The target was a DUF2188 domain-containing protein from Bradyrhizobium.

Target sequence: MTNASDAPPPGWLFKVENHEGDPFARYIAARIADVDEATEAVREVVEEKIVTPDRNLNKVEVEGMQPGEVRPYNV

Starting antibody Fv, with the heavy chain (HC) and light chain (LC) each numbered sequentially: VH: EVQLLQSGAELVRPGALVKLSCKASGFDTKKYYIHWVKQRPEQGLEWFGWISFRFGSTIYDPKFQGKASITADTSSNTAYLQLSSLTSEDTAVYYCAGSKIDDDVLDYWGQGTSVTVSS VL: DVLMTQTPLSLPVSLGDQASISCRSSQSLVFKHTPSELEWYLQKPGQSPKLLIYKASNRASGVPDRFSGSGSGTDFTLKISRVEAEDLGVYYCFQNFYVPYTFGGGTKLEIK

This is the structural model for those sequences.
């Protein structure tokens, strides 16, 4: 039996730093399930910054995003 | 460099609909978002939504859902604001402002569009 | 909604005075130990707002060093060390983390 409830989480939260230990780190959400693809999508838009996966995002957290979208994380 | 040019002033009657535009130049659609900000006469600033040019996705202040509809046309680098069922409470200057994805700092502002709702 | 409370509402000064403007948020603006997501904007008469300070304390490009921001969490201050005529207008704090994003009510800096 296969069903969508076993699908990997649809997104990732990333920490973005200018340098390791940057006190001005910020966070970007990506609606991309594969962490390597999500990391590359974030790197494309943050110009030579350190991009580190932080945690998965669940379906509710990505609900307003298009598949493949990256955006500033907000609550 | 990014510049935001907004459409001209509007004088309209209650119950009408208007569509305002915000044309971006020097704009990288991968990196910039357009926000909309309302300022009633002699009043403060009120943010009410944003749109991603790249993805067309929006976030609204719930108080403006149903009143405001934010759209964008990537082929013309233009964001639009449609205001419906206008009342005197909608009389204001409407600004568009641009921010980068890696923060929501409103770096670039349009000149504002004055909307006057008059019976 | 996160309420942003500015004081004072009006701040009369003489040119050359120091000015200090307070902004208080109803919720902490710190996320995962990063600097607070708090900005300051100046709207001069007849103009669009312009960014002065971001992440509570960082001056935007071209902003004179007489402007400084401080604070973290819920309490923030903008200081102008020597007020000049070009500094007159309305100052707004702004939080851009909790949706909806919210401005403070504004502080009008004016000559007494």
């Amino acid at each position: 039996m296969t069903n969508a409830s076993d699908a990997p989480p649809p997104g990732w939260l990333f920490k973005v730093e200018n340098h390791e230990g940057d006190p001005f780190a910020r966070y970007i959400a990506a609606r991309i399930a594969d962490v390597d693809e999500a990391t590359e999508a974030v790197r494309e838009v943050v110009e030579e910054k350190i991009v580190t996966p932080d945690r998965n995002l669940n379906k509710v957290e990505v609900e307003g995003m298009q598949p493949g979208e990256v955006r500033p994380y907000n609550v | 460099e990014v510049q935001l040019l907004q459409s001209g002033a509007e004088l309209v009657r209650p119950g009408a609909l208007v569509k305002l535009s915000c044309k971006a130049s020097g704009f990288d659609t991968k990196k910039y978002y357009i926000h909309w900000v309302k300022q009633r006469p002699e009043q403060g600033l009120e943010w009410f939504g944003w749109i991603s040019f790249r993805f067309g996705s929006t976030i609204y202040d719930p108080k403006f859902q149903g009143k405001a509809s934010i759209t964008a046309d990537t082929s013309s680098n233009t964001a639009y604001l449609q205001l419906s069922s206008l009342t005197s409470e909608d009389t204001a200057v409407y600004y568009c402002a641009g921010s980068k994805i890696d923060d929501d700092v409103l770096d670039y502002w349009g000149q504002g569009t004055s909307v006057t709702v008059s019976s | 909604d996160v309420l942003m409370t500015q004081t004072p509402l009006s701040l009369p000064v003489s040119l050359g005075d120091q000015a200090s403007i307070s902004c208080r948020s109803s919720q902490s603006l710190v996320f995962k130990h990063t600097p607070s997501e708090l900005e300051w904007y100046l709207q001069k008469p007849g103009q669009s707002p312009k960014l002065l300070i971001y992440k509570a304390s960082n001056r935007a490009s071209g902003v004179p060093d007489r402007f400084s921001g401080s604070g973290s969490g819920t309490d923030f201050t903008l200081k102008i060390s020597r007020v000049e005529a070009e500094d007159l207008g309305v100052y707004y704090c702004f939080q851009n983390f909790y949706v909806p994003y919210t401005f403070g009510g504004g502080t009008k800096l004016e000559i007494k």

All structures and binding effects described here were computed, and none were measured.

## Variant 1

Predicted affinity after LC F97L was about unchanged. In CDR-L3, phenylalanine had packed against target Y73, N74 and V75. Leucine kept only the contacts with V75, including a hydrogen bond between the backbones, so the ring appeared dispensable. The starting design remained the template, the best design so far.

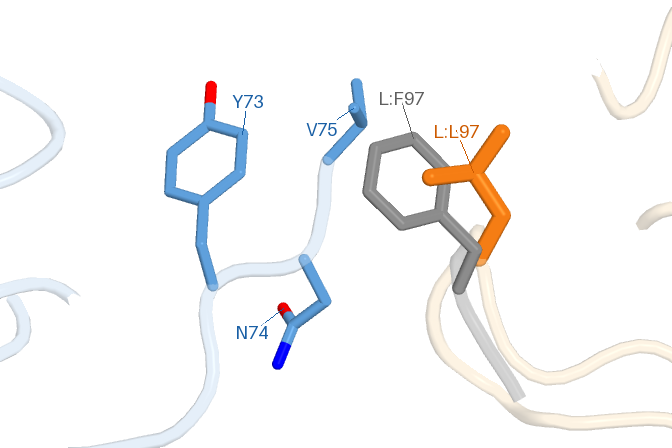
LC F97L beside target Y73, N74 and V75, with the old side chain gray, the new one orange and target residues blue. Each close-up shows one of several predicted models, with close polar atoms joined by dashes; the text goes by what most predictions agree on, which may be fewer bonds.

## Variant 2

Following HC K31Y+F55N+D104Y and LC N58W, predicted affinity fell far below the template's. In the template, HC K31 formed a salt bridge with target E47, while HC F55 lay against target Q66, G68 and E69. HC D104 and LC N58 touched target P72 and F24, respectively. The variant could not be placed reliably on the target, so the responsible substitution was unclear, and the set was dropped.

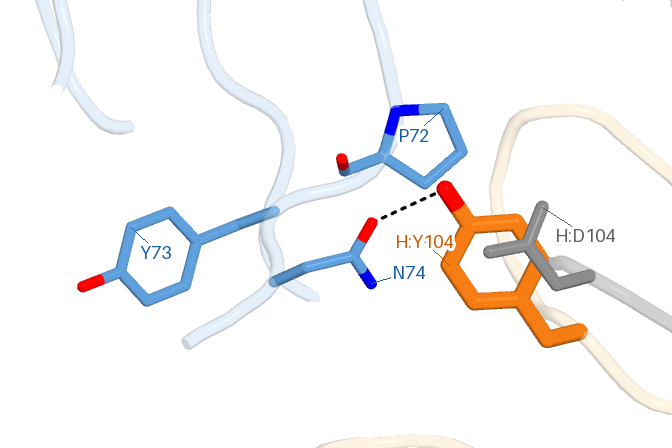
HC D104Y with target P72, Y73 and N74.

## Variant 3

Given LC P35A, the variant was expected to surpass the template in binding. The CDR-L1 proline had rested on target P23 and F24. Alanine kept the F24 contact and formed a backbone hydrogen bond with P23, probably the source of the gain, since proline has no amide hydrogen to donate. LC K32 and K55 also gained packing with target D54 and R26, respectively. This variant became the template.

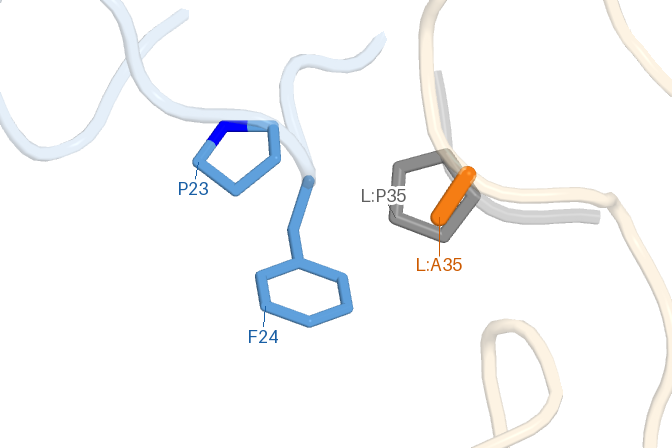
LC P35A with target P23 and F24.

## Variant 4

The predicted outcome for LC N58P was a gain over the template. This CDR-L2 position touched target F24 both before and after, so the contacts alone did not explain the result. Proline may have offered a better nonpolar surface for the aromatic ring, or steadied the loop. The substitution was carried forward.

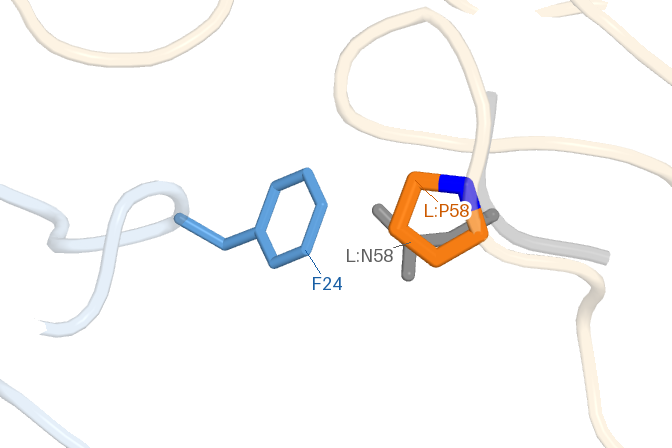
LC N58P with target F24.

## Variant 5

With HC F55W+I59V and LC P58S+Y98F, the binder was predicted to rank below the template. HC W55 traded contact with target G68 for V70, and HC V59, like the isoleucine before it, only grazed target R71. LC S58 and F98 still met target F24 and V75, respectively. HC R54 gained a salt bridge with target E44, while LC F31 left target L13. Giving up the favorable proline was a plausible cost, though not isolated. The template stayed.

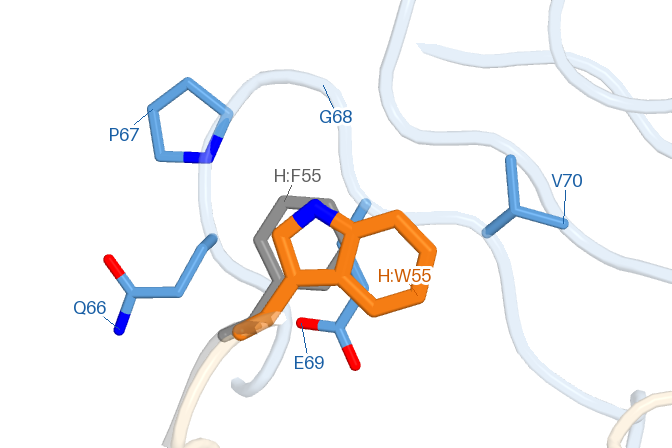
HC F55W with target Q66 through V70.

## Variant 6

The set HC Y33R+D103S and LC A35G+S57T was predicted to underperform the template by a wide margin, and yielded no dependable model of the complex. In the template, HC Y33 hydrogen-bonded to the target V70 backbone and packed against R71 and P72. The HC D103 backbone bonded to target R26, LC A35 engaged target P23 and F24, and LC S57 brushed F24. An arginine near target R71 could have been repelled, and glycine could have loosened CDR-L1, but neither was tested alone. Nothing was kept.

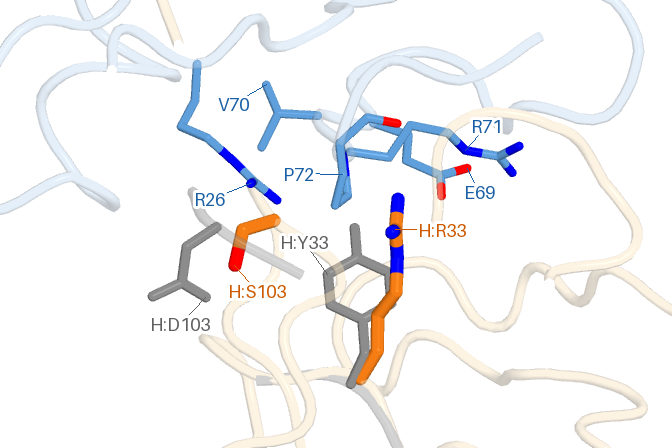
HC Y33R+D103S, laid onto the earlier design's pose, with target R26, E69, V70, R71 and P72.

## Variant 7

Predicted affinity after LC Y98D was reduced. Tyrosine had packed against target V75, which aspartate hardly reached. Neighboring LC F97 also lost its backbone hydrogen bond with V75 and its packing on target Y73 and N74. A short, charged side chain apparently suited this nonpolar partner poorly, and a new salt bridge from HC R54 to target E44 did not compensate. Tyrosine was retained.

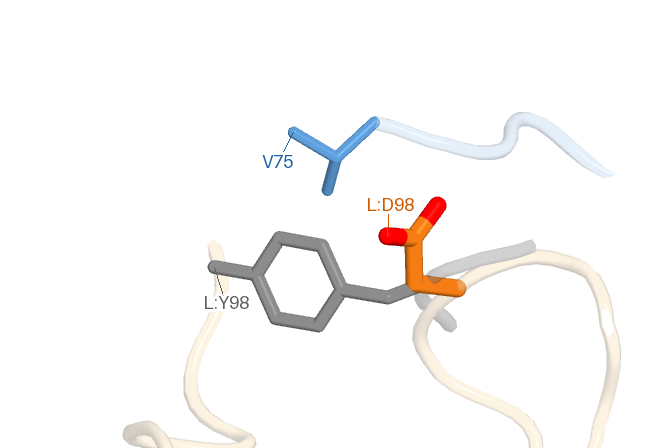
LC Y98D with target V75.

## Variant 8

Following HC F55W alone, predicted affinity stayed near the template's. The larger CDR-H2 ring added target V70 to the existing contacts with Q66, G68 and E69, and HC D103 gained packing on target R26. However, HC S57 lost its hydrogen bond to target R71, and HC I101 left target P72. The result suggested that the loss in variant 5 had involved its other substitutions. The template was unchanged.

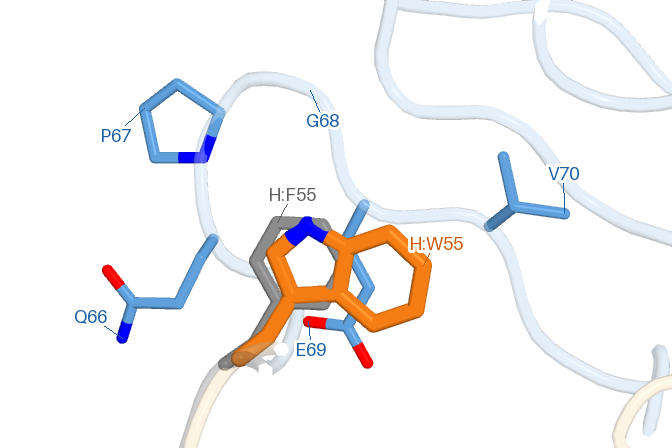
HC F55W with target Q66 through V70.

## Variant 9

Given HC Y33L+F55W and LC F97L+V99L, the variant was expected to bind better than the template. HC L33 kept the packing on target P72 but gave up the R71 contact and the hydrogen bond to V70, a residue that HC W55 now touched. LC L97 traded packing on target Y73 and N74 for a hydrogen bond from its backbone to N74, and held on to V75. LC L99 stayed against N74 but lost its backbone bond with V75.

Elsewhere, HC K31 gained packing on target E47, HC R54 paired with target E44, and LC F31 reached target V75, while HC S57 lost its bond to target R71. HC F55W and LC F97L had each been neutral alone, which pointed to the other substitutions or to a combined effect. All four entered the template.

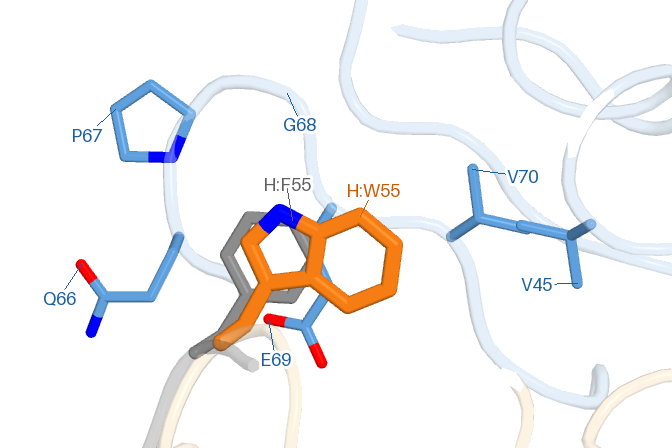
HC F55W with target V45 and Q66 through V70.

## Variant 10

For LC E37Q, the predicted outcome was essentially a tie with the template. Glutamine preserved the packing against target R26 but removed the salt bridge, suggesting that the charge pair contributed little net binding. Glutamate stayed.

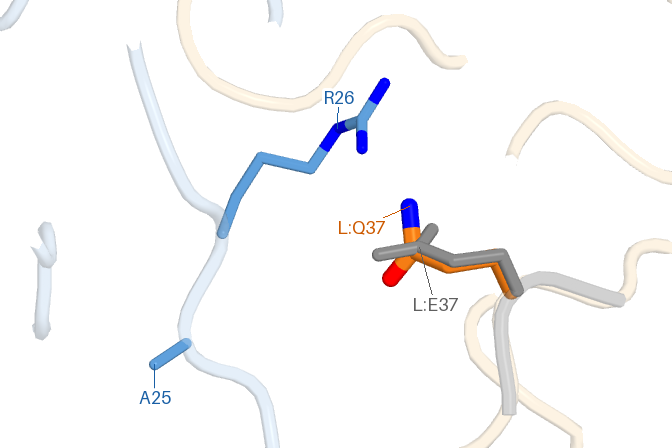
LC E37Q with target A25 and R26.

## Variant 11

With HC R54L+S57R+V105S and LC T34V, the binder ranked far below the template in predicted binding. HC L54 lost the salt bridge to target E44 and found no stable partner. HC R57 exchanged serine's hydrogen bond to target E69 for packing there and a bond to the target G64 backbone, but brought positive charge close to target R71. HC S105, at a previously uninvolved position, bonded to target R26. LC V34 replaced threonine's packing on target A25 with glancing contacts.

HC W55, HC I101 and LC K32 also lost packing on target Q66, V70 and D54, respectively. Charge repulsion was a plausible but unisolated cause, and the set was discarded.

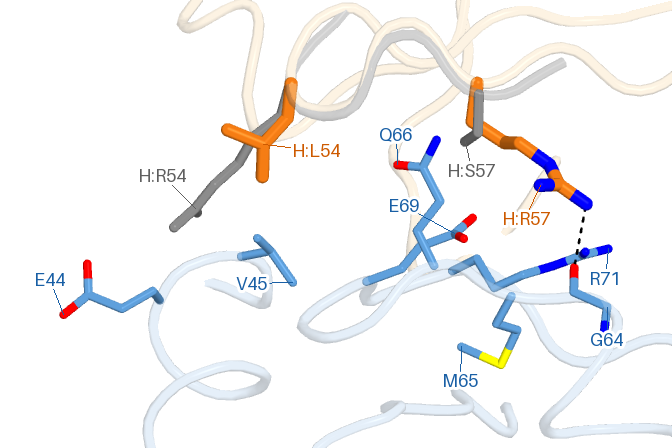
HC R54L+S57R with target E44, V45, G64, M65, Q66, E69 and R71.

## Variant 12

The substitution HC W55N roughly matched the template in predicted binding. Asparagine only skimmed the target Q66–E69 stretch that tryptophan had covered, and both this position and HC I101 lost target V70. HC R54 left target E44 to pack on V70 and hydrogen-bond to the G68 backbone, perhaps compensating. Neither the aromatic ring nor the E44 salt bridge seemed essential, though the template kept tryptophan.

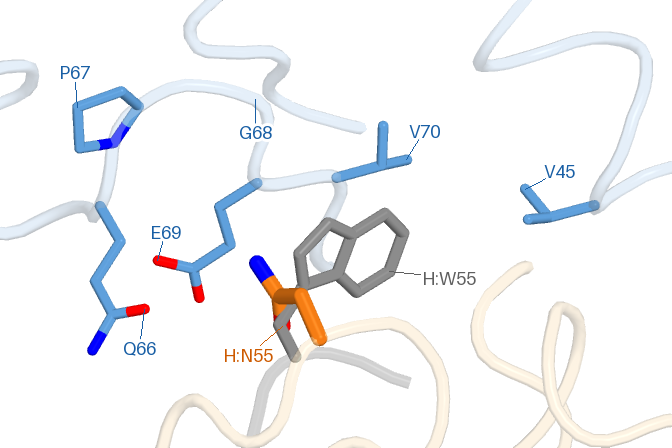
HC W55N with target V45 and Q66 through V70.

## Variant 13

Predicted affinity after LC Y101W was lower. The CDR-L3 tyrosine had both packed against and hydrogen-bonded to target N74, whereas tryptophan made only marginal contact. LC L97 lost its own bond to N74, and LC F31 and E37 lost packing on target L13 and R26, respectively. The bulkier ring may have disturbed the light chain's fit, outweighing small heavy-chain gains. It was not adopted.

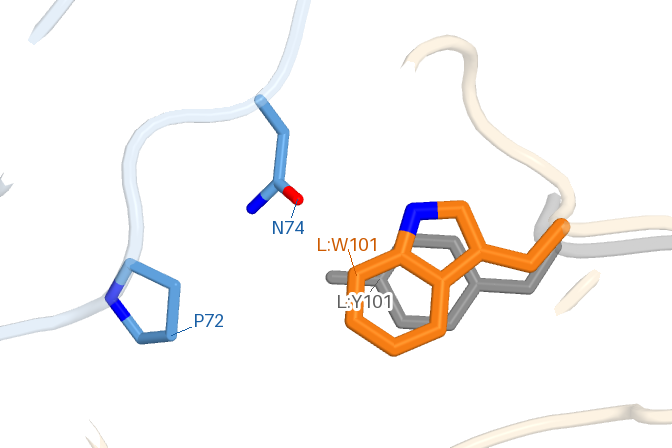
LC Y101W with target P72 and N74.

## Variant 14

Following HC D104P, predicted affinity held at about the template's level. The CDR-H3 proline kept aspartate's contact with target P72 and added R26, while HC D102 reached target I28. In exchange, HC I101 left P72 and LC K55 lost a hydrogen bond to the target A25 backbone. The acidic group appeared unnecessary, but the template stood.

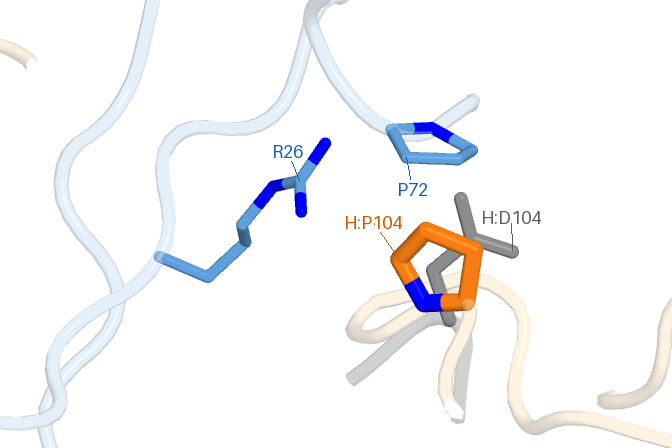
HC D104P with target R26 and P72.

## Variant 15

Given HC S57T and LC T34V+L99K+Y101Q, the variant was expected to bind about as well as the template. HC T57 preserved the hydrogen bond to target E69 and added packing there and on Q66. LC K99 stayed against target N74 and restored the backbone bond with V75, while LC Q101 kept the hydrogen bond to N74 without tyrosine's packing. LC V34 again loosened the contact with target A25, so that change alone was unlikely to explain variant 11. None was carried forward.

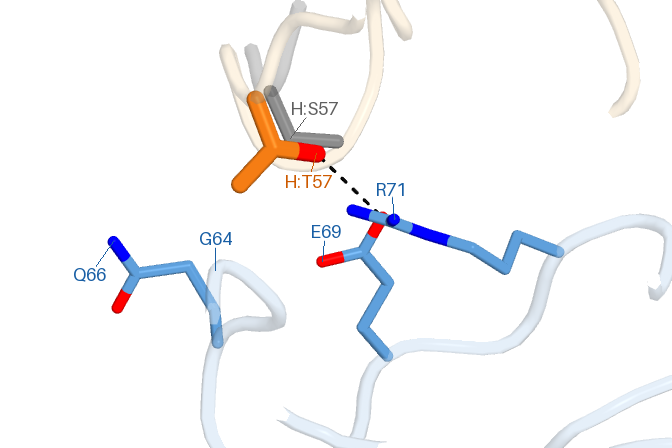
HC S57T with target G64, Q66, E69 and R71.

## Variant 16

The computed outcome for LC K32E was a wash. Lysine had formed a salt bridge with target D54 while sitting near the positive target R55. Glutamate lost that bridge and faced D54 with a like charge, but kept the packing on target Y27. Charge at this mixed patch seemed to matter little, and lysine remained.

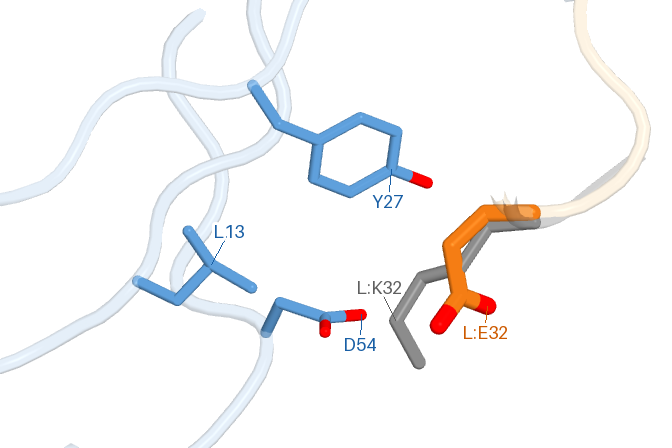
LC K32E with target L13, Y27 and D54.

## Variant 17

With LC Y101N, the binder ranked alongside the template in predicted binding. Asparagine lost tyrosine's hydrogen bond and most of its contact with target N74, and HC I101 lost packing on target V45 and V70. Since asparagine was tolerated without that bond, tryptophan's penalty more likely came from its bulk. The template did not change.

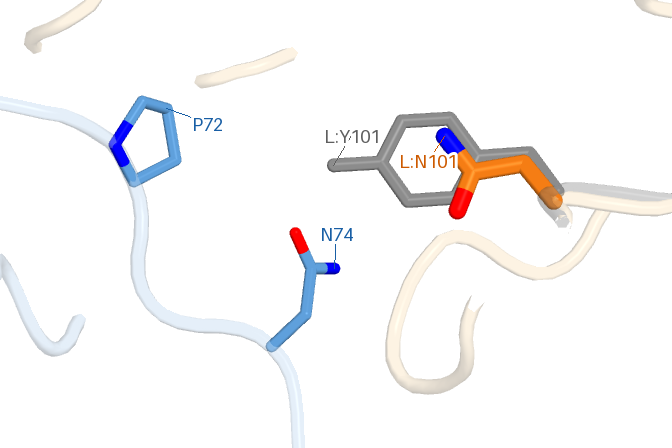
LC Y101N with target P72 and N74.

## Final design and target preferences

The best design was variant 9, carrying HC Y33L+F55W and LC P35A+N58P+F97L+V99L. It had a confidently modelled interface and was predicted to bind far better than the starting design.

Final sequence: VH: EVQLLQSGAELVRPGALVKLSCKASGFDTKKYLIHWVKQRPEQGLEWFGWISFRWGSTIYDPKFQGKASITADTSSNTAYLQLSSLTSEDTAVYYCAGSKIDDDVLDYWGQGTSVTVSS VL: DVLMTQTPLSLPVSLGDQASISCRSSQSLVFKHTASELEWYLQKPGQSPKLLIYKASPRASGVPDRFSGSGSGTDFTLKISRVEAEDLGVYYCFQNLYLPYTFGGGTKLEIK

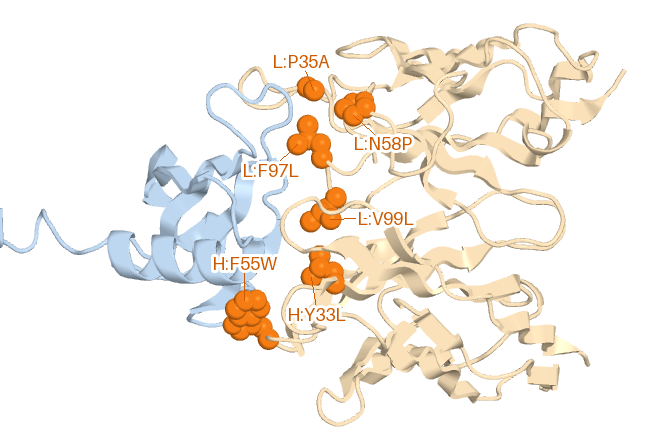
The whole final complex, with the target pale blue, the binder pale orange and side chains that differ from the start as orange spheres.

The predictions favored close packing and backbone hydrogen bonds at two target loops. At target P23–F24, they preferred alanine, with its free amide hydrogen, at LC 35 and proline at LC 58. At target N74–V75, they favored tyrosine over aspartate at LC 98 and an intact backbone bond from LC 97, where leucine or phenylalanine served. LC 101 accepted tyrosine or a smaller amide side chain.

On the heavy chain, the modelled interface placed hydrophobic L33, W50 and I101 over target V70–P72, although W50 and I101 were never varied. HC 55 tolerated aromatic residues or asparagine, and HC 57 accommodated serine or threonine beside target E69. The salt bridges from LC K32, LC E37 and HC R54 appeared expendable, while those from HC K31 to target E47 and HC D102 to target K49 were not tested in isolation.

The predictions argued most directly against aspartate at LC 98, tryptophan at LC 101, and a return to proline at LC 35 or asparagine at LC 58. They also suggested caution with arginine near target R71, at HC 33 or 57, although that evidence came only from combined substitutions.